# Side-chain replacements in a minibinder against a bacterial decarboxylase

Our target was bacterial 2-oxo-4-hydroxy-4-carboxy-5-ureidoimidazoline decarboxylase.

Target sequence: MTTQDTSRLTLTDVNAMTREEFVAALGGIFEHAAWVAEEAHARLPLADAEALHAAMTDVVRAAPAERVLAFLNGHPELAGSEARAGTMTDDSTGEQKSAGLDSLSAAEVEEMTTLNRAYREAHGFPFILAVRGRDKETVLEELRTRTARPTPAEREEALTQITHITHQRLTRLVK

Starting minibinder: RRRRRRLRRLVALFAEIFAFMREADEEAIEELREELRRRGDDGADGEAEIEAERAEDVRRQRAFLSVFAESLLRKLNQ

Predicted complex (target, then binder):
């Protein structure tokens, strides 16, 4: 791994932040859910980046079910309408590009579109997968498999995948 | 020709996923039934919980089949 640049935050820096500074720096890690950072600030000071990530994840897991559902529904579909429109965040764009989801064949786009819809209709939230380190064939296979699973298992899996996504995003920002 | 092959692939894909869905749903029902038995909760309240889970399984299966039917109709109308 390359050495992180000097612009990455230390935990000393993070622990000294006001709530407003903390949200400005870290509020985008959880997709469209600045409230996660807003609430996690109350848990400072924290010992390391892992404790910080755990504190933020705990905020999500402690939230009321309707809030968690809204949070899940804020995520863009893989190779979906937001990807085609260029309206995803930079983090989401880079993540999907890393898995080749910006270069699908017409047949692959059709399958992804149909399965994303099937997943959402079956479970009530979009398919969520940490795609860094995967290729598009693996992503399609995961979508096929997970569409068929019972919704309680998929809700838990979506949250697990979000911990992977947000951990990767956090480590780019904090030492 | 090519359209027929792609249509067959779509049908095969949805059939495979639907078969897995039915299998996973039945397995989850059996797991719930076993759990209720272990807890001593397999009376009327436990049967109601099983029935609610079955109803949700049916809703999910119908939602999936609706997406498939819609996709199939779009391809037939192109």
């Amino acid at each position: 791994m390359t050495t992180q640049d000097t612009s990455r935050l230390t935990l000393t820096d993070v622990n000294a932040m006001t709530r407003e500074e903390f949200v400005a720096a870290l509020g985008g890690i959880f997709e469209h859910a600045a409230w996660v950072a807003e609430e996690a600030h109350a848990r400072l000071p924290l010992a390391d980046a892992e404790a910080l990530h755990a504190a933020m994840t705990d905020v999500v897991r402690a939230a009321p079910a309707e809030r968690v559902l809204a949070f899940l529904n804020g995520h863009p579909e893989l190779a979906g309408s937001e990807a085609r429109a260029g309206t995803m965040t930079d983090d989401s764009t880079g993540e999907q590009k890393s898995a080749g989801l910006d270069s699908l064949s017409a047949a692959e786009v059709e399958e992804m579109t149909t399965l994303n819809r099937a997943y959402r209709e079956a479970h009530g939230f979009p398919f969520i997968l940490a795609v860094r380190g995967r290729d598009k064939e693996t992503v399609l296979e995961e979508l096929r498999t997970r569409t068929a699973r019972p919704t309680p298992a998929e809700r838990e899996e979506a949250l697990t995948q979000i911990t992977h996504i947000t951990h990767q995003r956090l480590t780019r920002l904090v030492k | 020709r090519r359209r027929r092959r792609r249509l067959r692939r779509l049908v095969a894909l949805f059939a495979e996923i639907f078969a897995f869905m039915r299998e996973a749903d039945e397995e989850a029902i059996e797991e719930l039934r076993e759990e209720l038995r272990r807890r001593g909760d397999d009376g009327a309240d436990g049967e109601a919980e099983i029935e609610a889970e079955r109803a949700e399984d049916v809703r999910r299966q119908r939602a999936f089949l609706s997406v498939f039917a819609e996709s199939l109709l779009r391809k037939l109308n192109q």

Every structure here was generated by a model, and every effect on binding was predicted rather than measured.

## A63→E

We began on the binder's second helix, where A63 rested against the target's E121. As a variant of the starting design, A63→E was predicted to be a far weaker binder.

The model could no longer place the binder reliably. A larger side chain probably crowded this spot, and its negative charge may also have repelled E121. The starting sequence remained our working design.

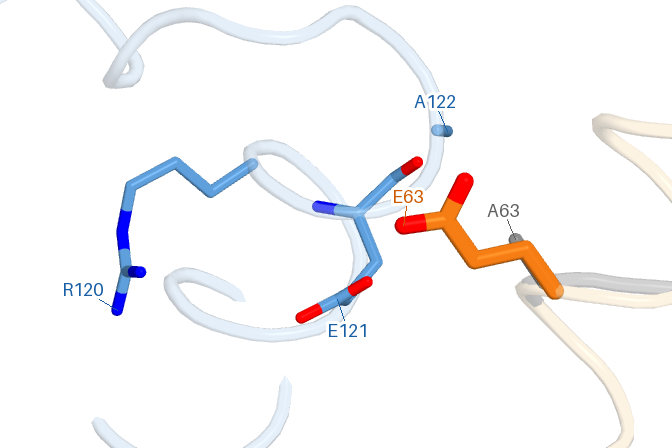
A63→E laid onto the earlier pose near target R120, E121 and A122, with the old side chain gray, the new one orange and target residues blue. Throughout, dashed lines are the polar contacts of just the one model drawn; some don't hold up in repeat predictions, and the text doesn't count them.

## F14→D

On the binder's first helix, F14 lay against target T114. Engineered into the working design, F14→D loosened predicted binding sharply.

No convincing complex emerged. Aspartate is short, charged and costly to pull out of water, so it was presumably a poor substitute for a nonpolar ring. F14 stayed.

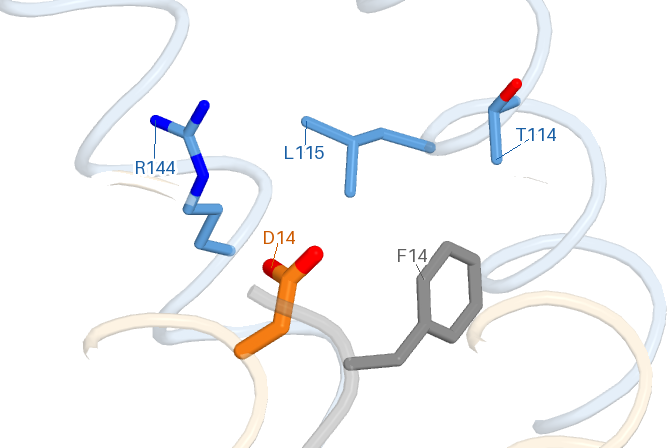
F14→D beside target T114, L115 and R144.

## V67→I

V67, on the binder's second helix, nestled among target R117, A118 and E121. The computed call for V67→I was a large loss.

Notice that isoleucine adds just one carbon, yet the binding pose became uncertain. That suggested a snug site with little room to spare, and valine was retained.

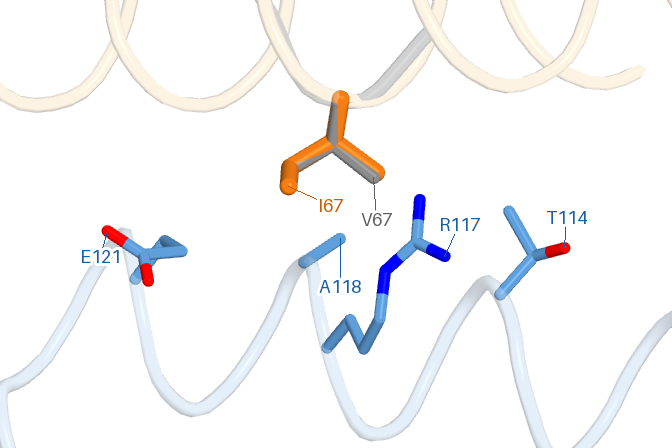
V67→I with target T114, R117, A118 and E121.

## M21→Y and R59→K

This design changed both binder helices. M21, on the first, touched target A148, while R59, on the second, hydrogen-bonded to the backbone of target E121 and A122. Once M21→Y and R59→K were made, the binder was expected to grip far more loosely than the working design.

There was no dependable pose to inspect. Tyrosine may have been too bulky, or lysine may have failed to reproduce arginine's forked hydrogen bonding. We could not separate the two effects, and neither replacement was kept.

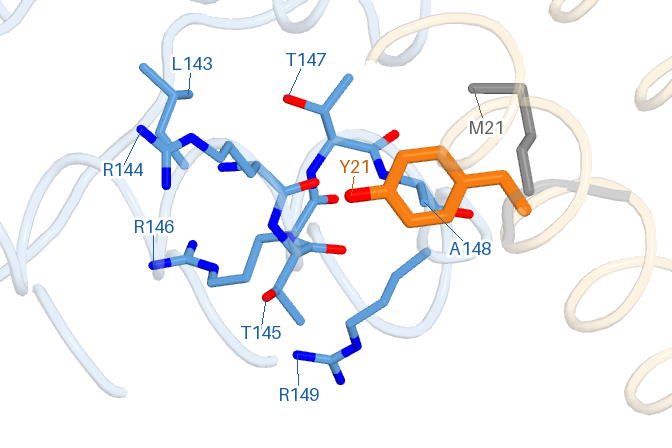
M21→Y laid onto the earlier pose, alongside target L143 through R149.

## M21→F and A63→K

Here binder M21, next to target A148, became phenylalanine, and binder A63, next to target E121, became lysine. If you made both replacements, predicted binding went down steeply.

You might have pictured a salt bridge from lysine to E121, but the model settled on no clear arrangement. Either the rigid ring or the long lysine could have been hard to accommodate. The pair was dropped.

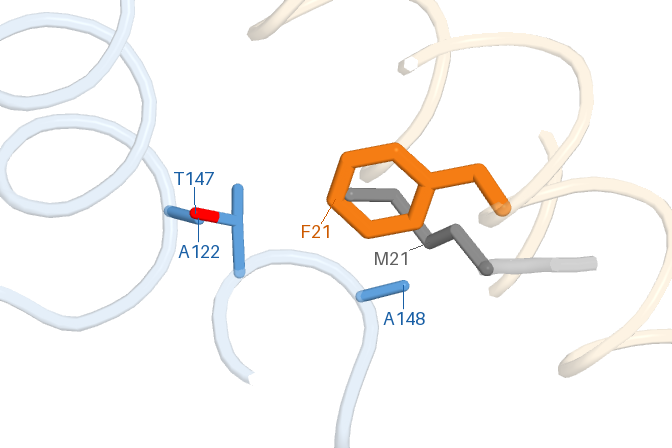
M21→F near target A122, T147 and A148.

## I17→Y

I17, on the binder's first helix, leaned on target R144 and A148. As a variant of the working design, I17→Y was modelled as a much weaker binder.

Its placement was too uncertain to give contacts. A long, polar-tipped ring probably fitted badly where a compact aliphatic group had met the target's helix. Isoleucine stayed.

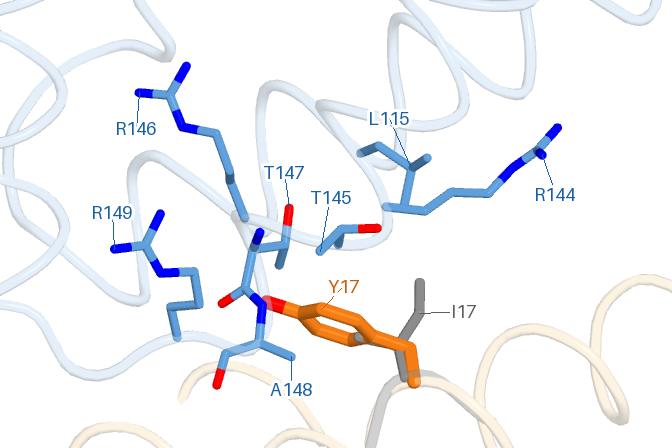
I17→Y laid onto the earlier pose, with target L115 and R144 through R149.

## L13→F and F20→V

Both positions sat on the binder's first helix. L13 contacted target E111 and R144, whereas F20 only grazed target A148. Built into the working design, L13→F and F20→V greatly loosened computed binding.

No trustworthy pose was found. Added bulk at position 13 was a plausible cause, given its closer contact with the target, but valine also favors helices less than many residues do. Neither replacement went forward.

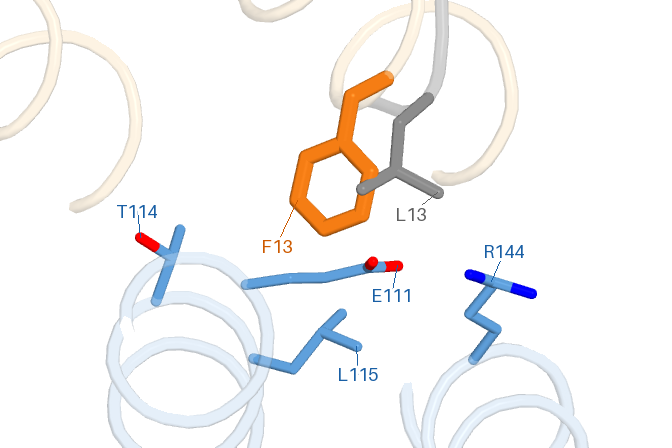
L13→F among target E111, T114, L115 and R144.

## F20→E and S71→A

Next came two marginal contacts: binder F20 brushed target A148, and S71, on the binder's second helix, brushed target T114. The predicted call for F20→E with S71→A was a gain.

E20 and A71 touched the same neighbors just as lightly, so the contacts did not explain it. Perhaps glutamate suited a partly exposed edge, or alanine steadied its helix. Neither could take the credit alone, and both entered the new working design.

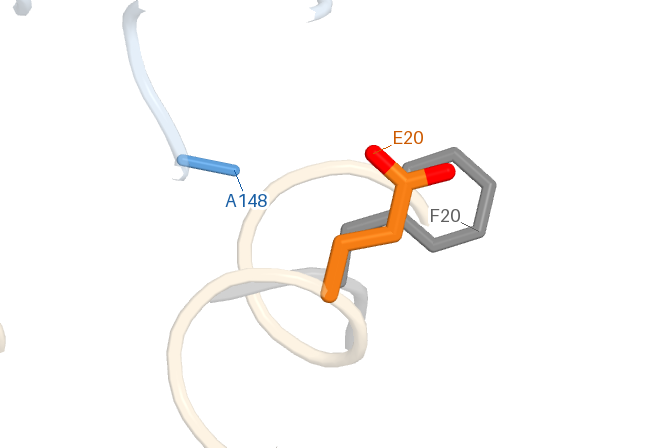
F20→E beside target A148.

## R60→L

In that working design, R60 on the binder's second helix lay along target A122 and P150. Once R60→L was made, the binder was predicted to hold the target much more loosely.

The complex lost any well-defined pose. Leucine offered nonpolar surface, but it branches early and has no polar tip, which may have mattered beside this target loop. R60 was retained.

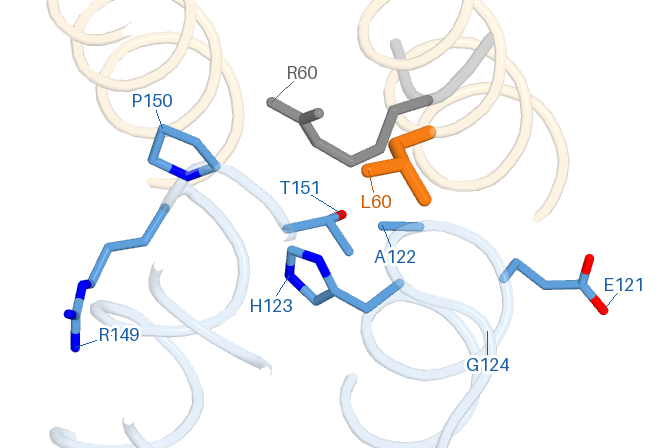
R60→L laid onto the earlier pose, with target E121 through G124 and R149 through T151.

## D25→M and E70→V

D25, on the binder's first helix, skimmed target P150, and E70, on its second, formed a salt bridge with target R117. If you made D25→M and E70→V, modelled binding went down a long way.

Neither new side chain kept a consistent hold on the target. Binder R59 also lost its hydrogen bonds to the backbone of target E121 and A122, although binder R60 gained one to target T151. Losing the salt bridge and those backbone bonds seemed the likeliest cause, but neither replacement was tested alone. Both were discarded.

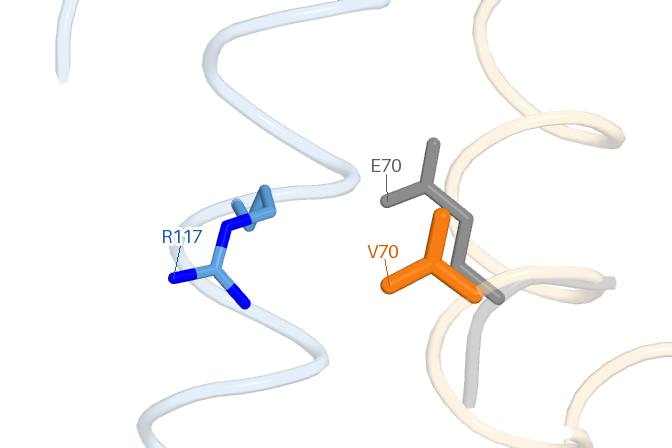
E70→V opposite target R117.

## A19→G

A19, on the binder's first helix, had no persistent contact with the target. As a variant of the working design, A19→G was predicted to be about as effective a binder.

Glycine found no partner either. It can destabilize a helix, but any such cost apparently mattered little here. The working design kept alanine.

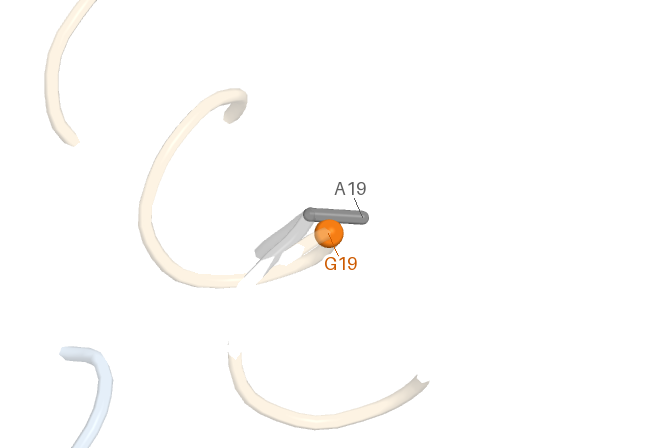
A19→G, with no target residue near enough to be drawn.

## V67→Q

We returned to binder V67, seated among target R117, A118 and E121. Engineered into the working design, V67→Q severely loosened predicted binding.

Glutamine could in principle have hydrogen-bonded to the charged neighbors, but no reliable complex appeared. Taken with the isoleucine result, this pointed to a site that suited valine's size, since larger side chains fared badly whether polar or nonpolar. V67 stayed.

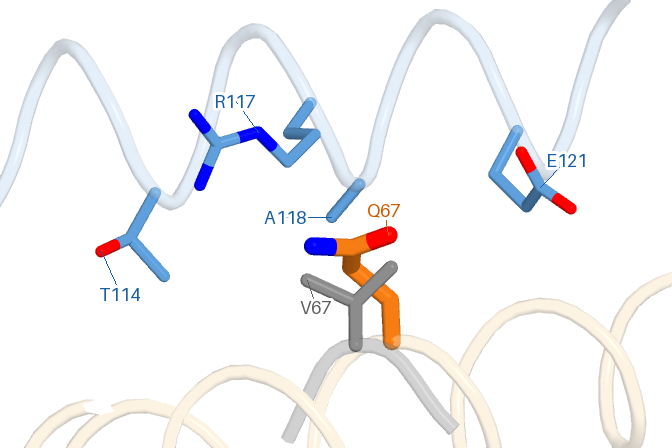
V67→Q with target T114, R117, A118 and E121.

## E20→I

Binder E20 made only glancing contact with target A148. The computed call for E20→I was a loss.

Yet isoleucine sat more fully against A148, so more contact did not mean a better design. One reading was that this edge favored a charged, helix-friendly residue over a hydrophobic one, which also fitted the earlier designs carrying phenylalanine or valine. Glutamate was kept.

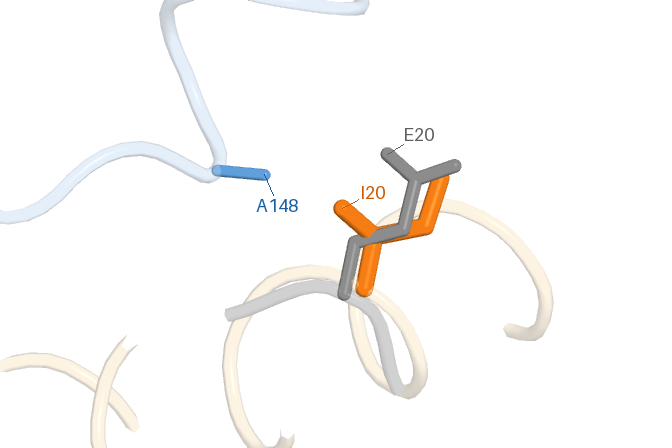
E20→I next to target A148.

## R60→Q

This replacement revisited binder R60 and its contacts with target A122 and P150. Once R60→Q was made, the binder was expected to grip about as tightly as the working design.

Q60 still touched A122 and hydrogen-bonded to the backbone of target R149. Elsewhere, binder I17 lost contact with target R144, and binder R74 no longer sat close to the like charge of target R117. Set beside leucine, glutamine suggested that position 60 needed a flexible, polar-ended side chain more than a positive charge. With no clear advantage to switching, arginine remained.

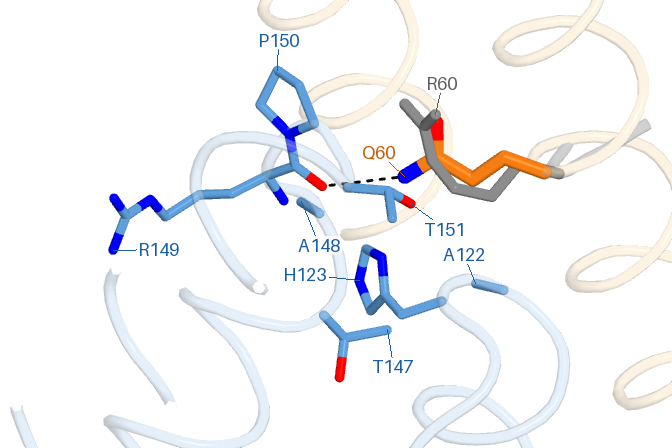
R60→Q near target A122, H123 and T147 through T151.

## F64→V

F64, on the binder's second helix, pressed against target A118 and T147. If you made F64→V, predicted binding went up.

Valine only just reached target A118 and A122, but contacts shifted elsewhere. Binder F68 now lay against target T114, binder F14 left that residue, and binder I17 lost contact with target R144 and T147. Removing the ring may have let the helices settle into a better overall fit. This replacement was carried forward.

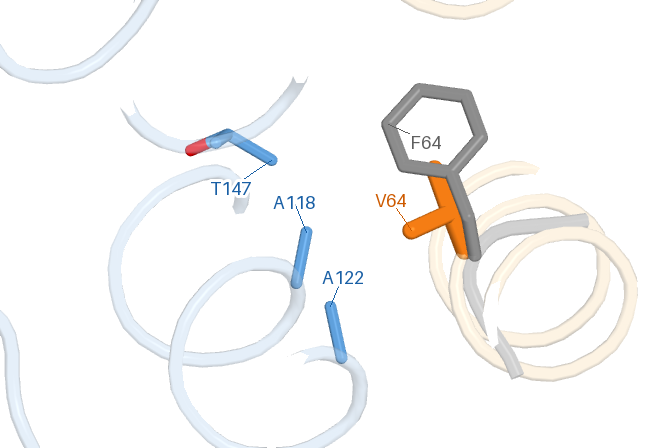
F64→V with target A118, A122 and T147.

## The resulting binder

The best design overall combined F20→E, F64→V and S71→A. It was predicted to bind far better than the starting design, and its interface was modelled with confidence.

Final sequence: RRRRRRLRRLVALFAEIFAEMREADEEAIEELREELRRRGDDGADGEAEIEAERAEDVRRQRAVLSVFAEALLRKLNQ

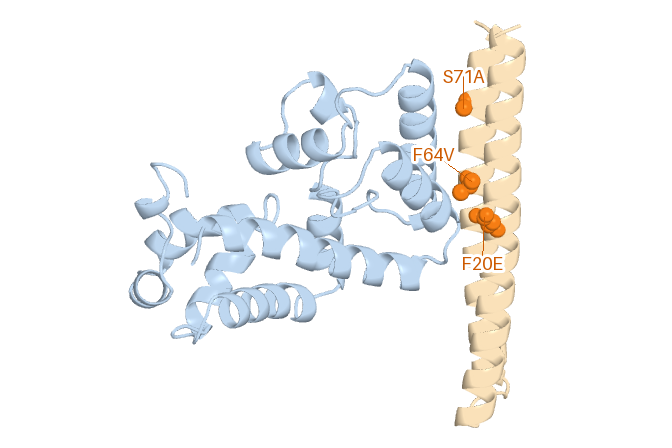
The whole final complex, with the target pale blue, the binder pale orange and the side chains that differ from the start as orange spheres.

## What this target wanted from a binder

So what did the predictions favor? At the center, they favored small nonpolar side chains: binder A63 against target E121, binder V67 among target R117, A118 and E121, and valine over phenylalanine at binder position 64. Larger hydrophobic residues lay around them in the final model. Binder L13 met target E111, L115 and R144, binder M21 met target A148, and binder F68 covered target T114.

At the rim, the favored design relied on polar partners. Binder R59 hydrogen-bonded to the target backbone at E121 and A122, and binder R60 did so at R149, a job glutamine could also do. Binder E70 formed a salt bridge with target R117, while binder R6 and K75 both paired with target E110. Binder R74 remained near target R117, a possible repulsion that was never tested directly. Glutamate at binder position 20 and alanine at 71 were favored as a pair.

The predictions argued against enlarging binder V67, putting an acid at 14 or 63, or placing tyrosine at 17, isoleucine at 20 or leucine at 60. Rings at 13 or 21, lysine at 59 or 63, and removal of the E70 salt bridge were also suspect, though each was seen only alongside another replacement. Overall, the predictions favored a compact nonpolar center with its polar rim intact, and added bulk never helped.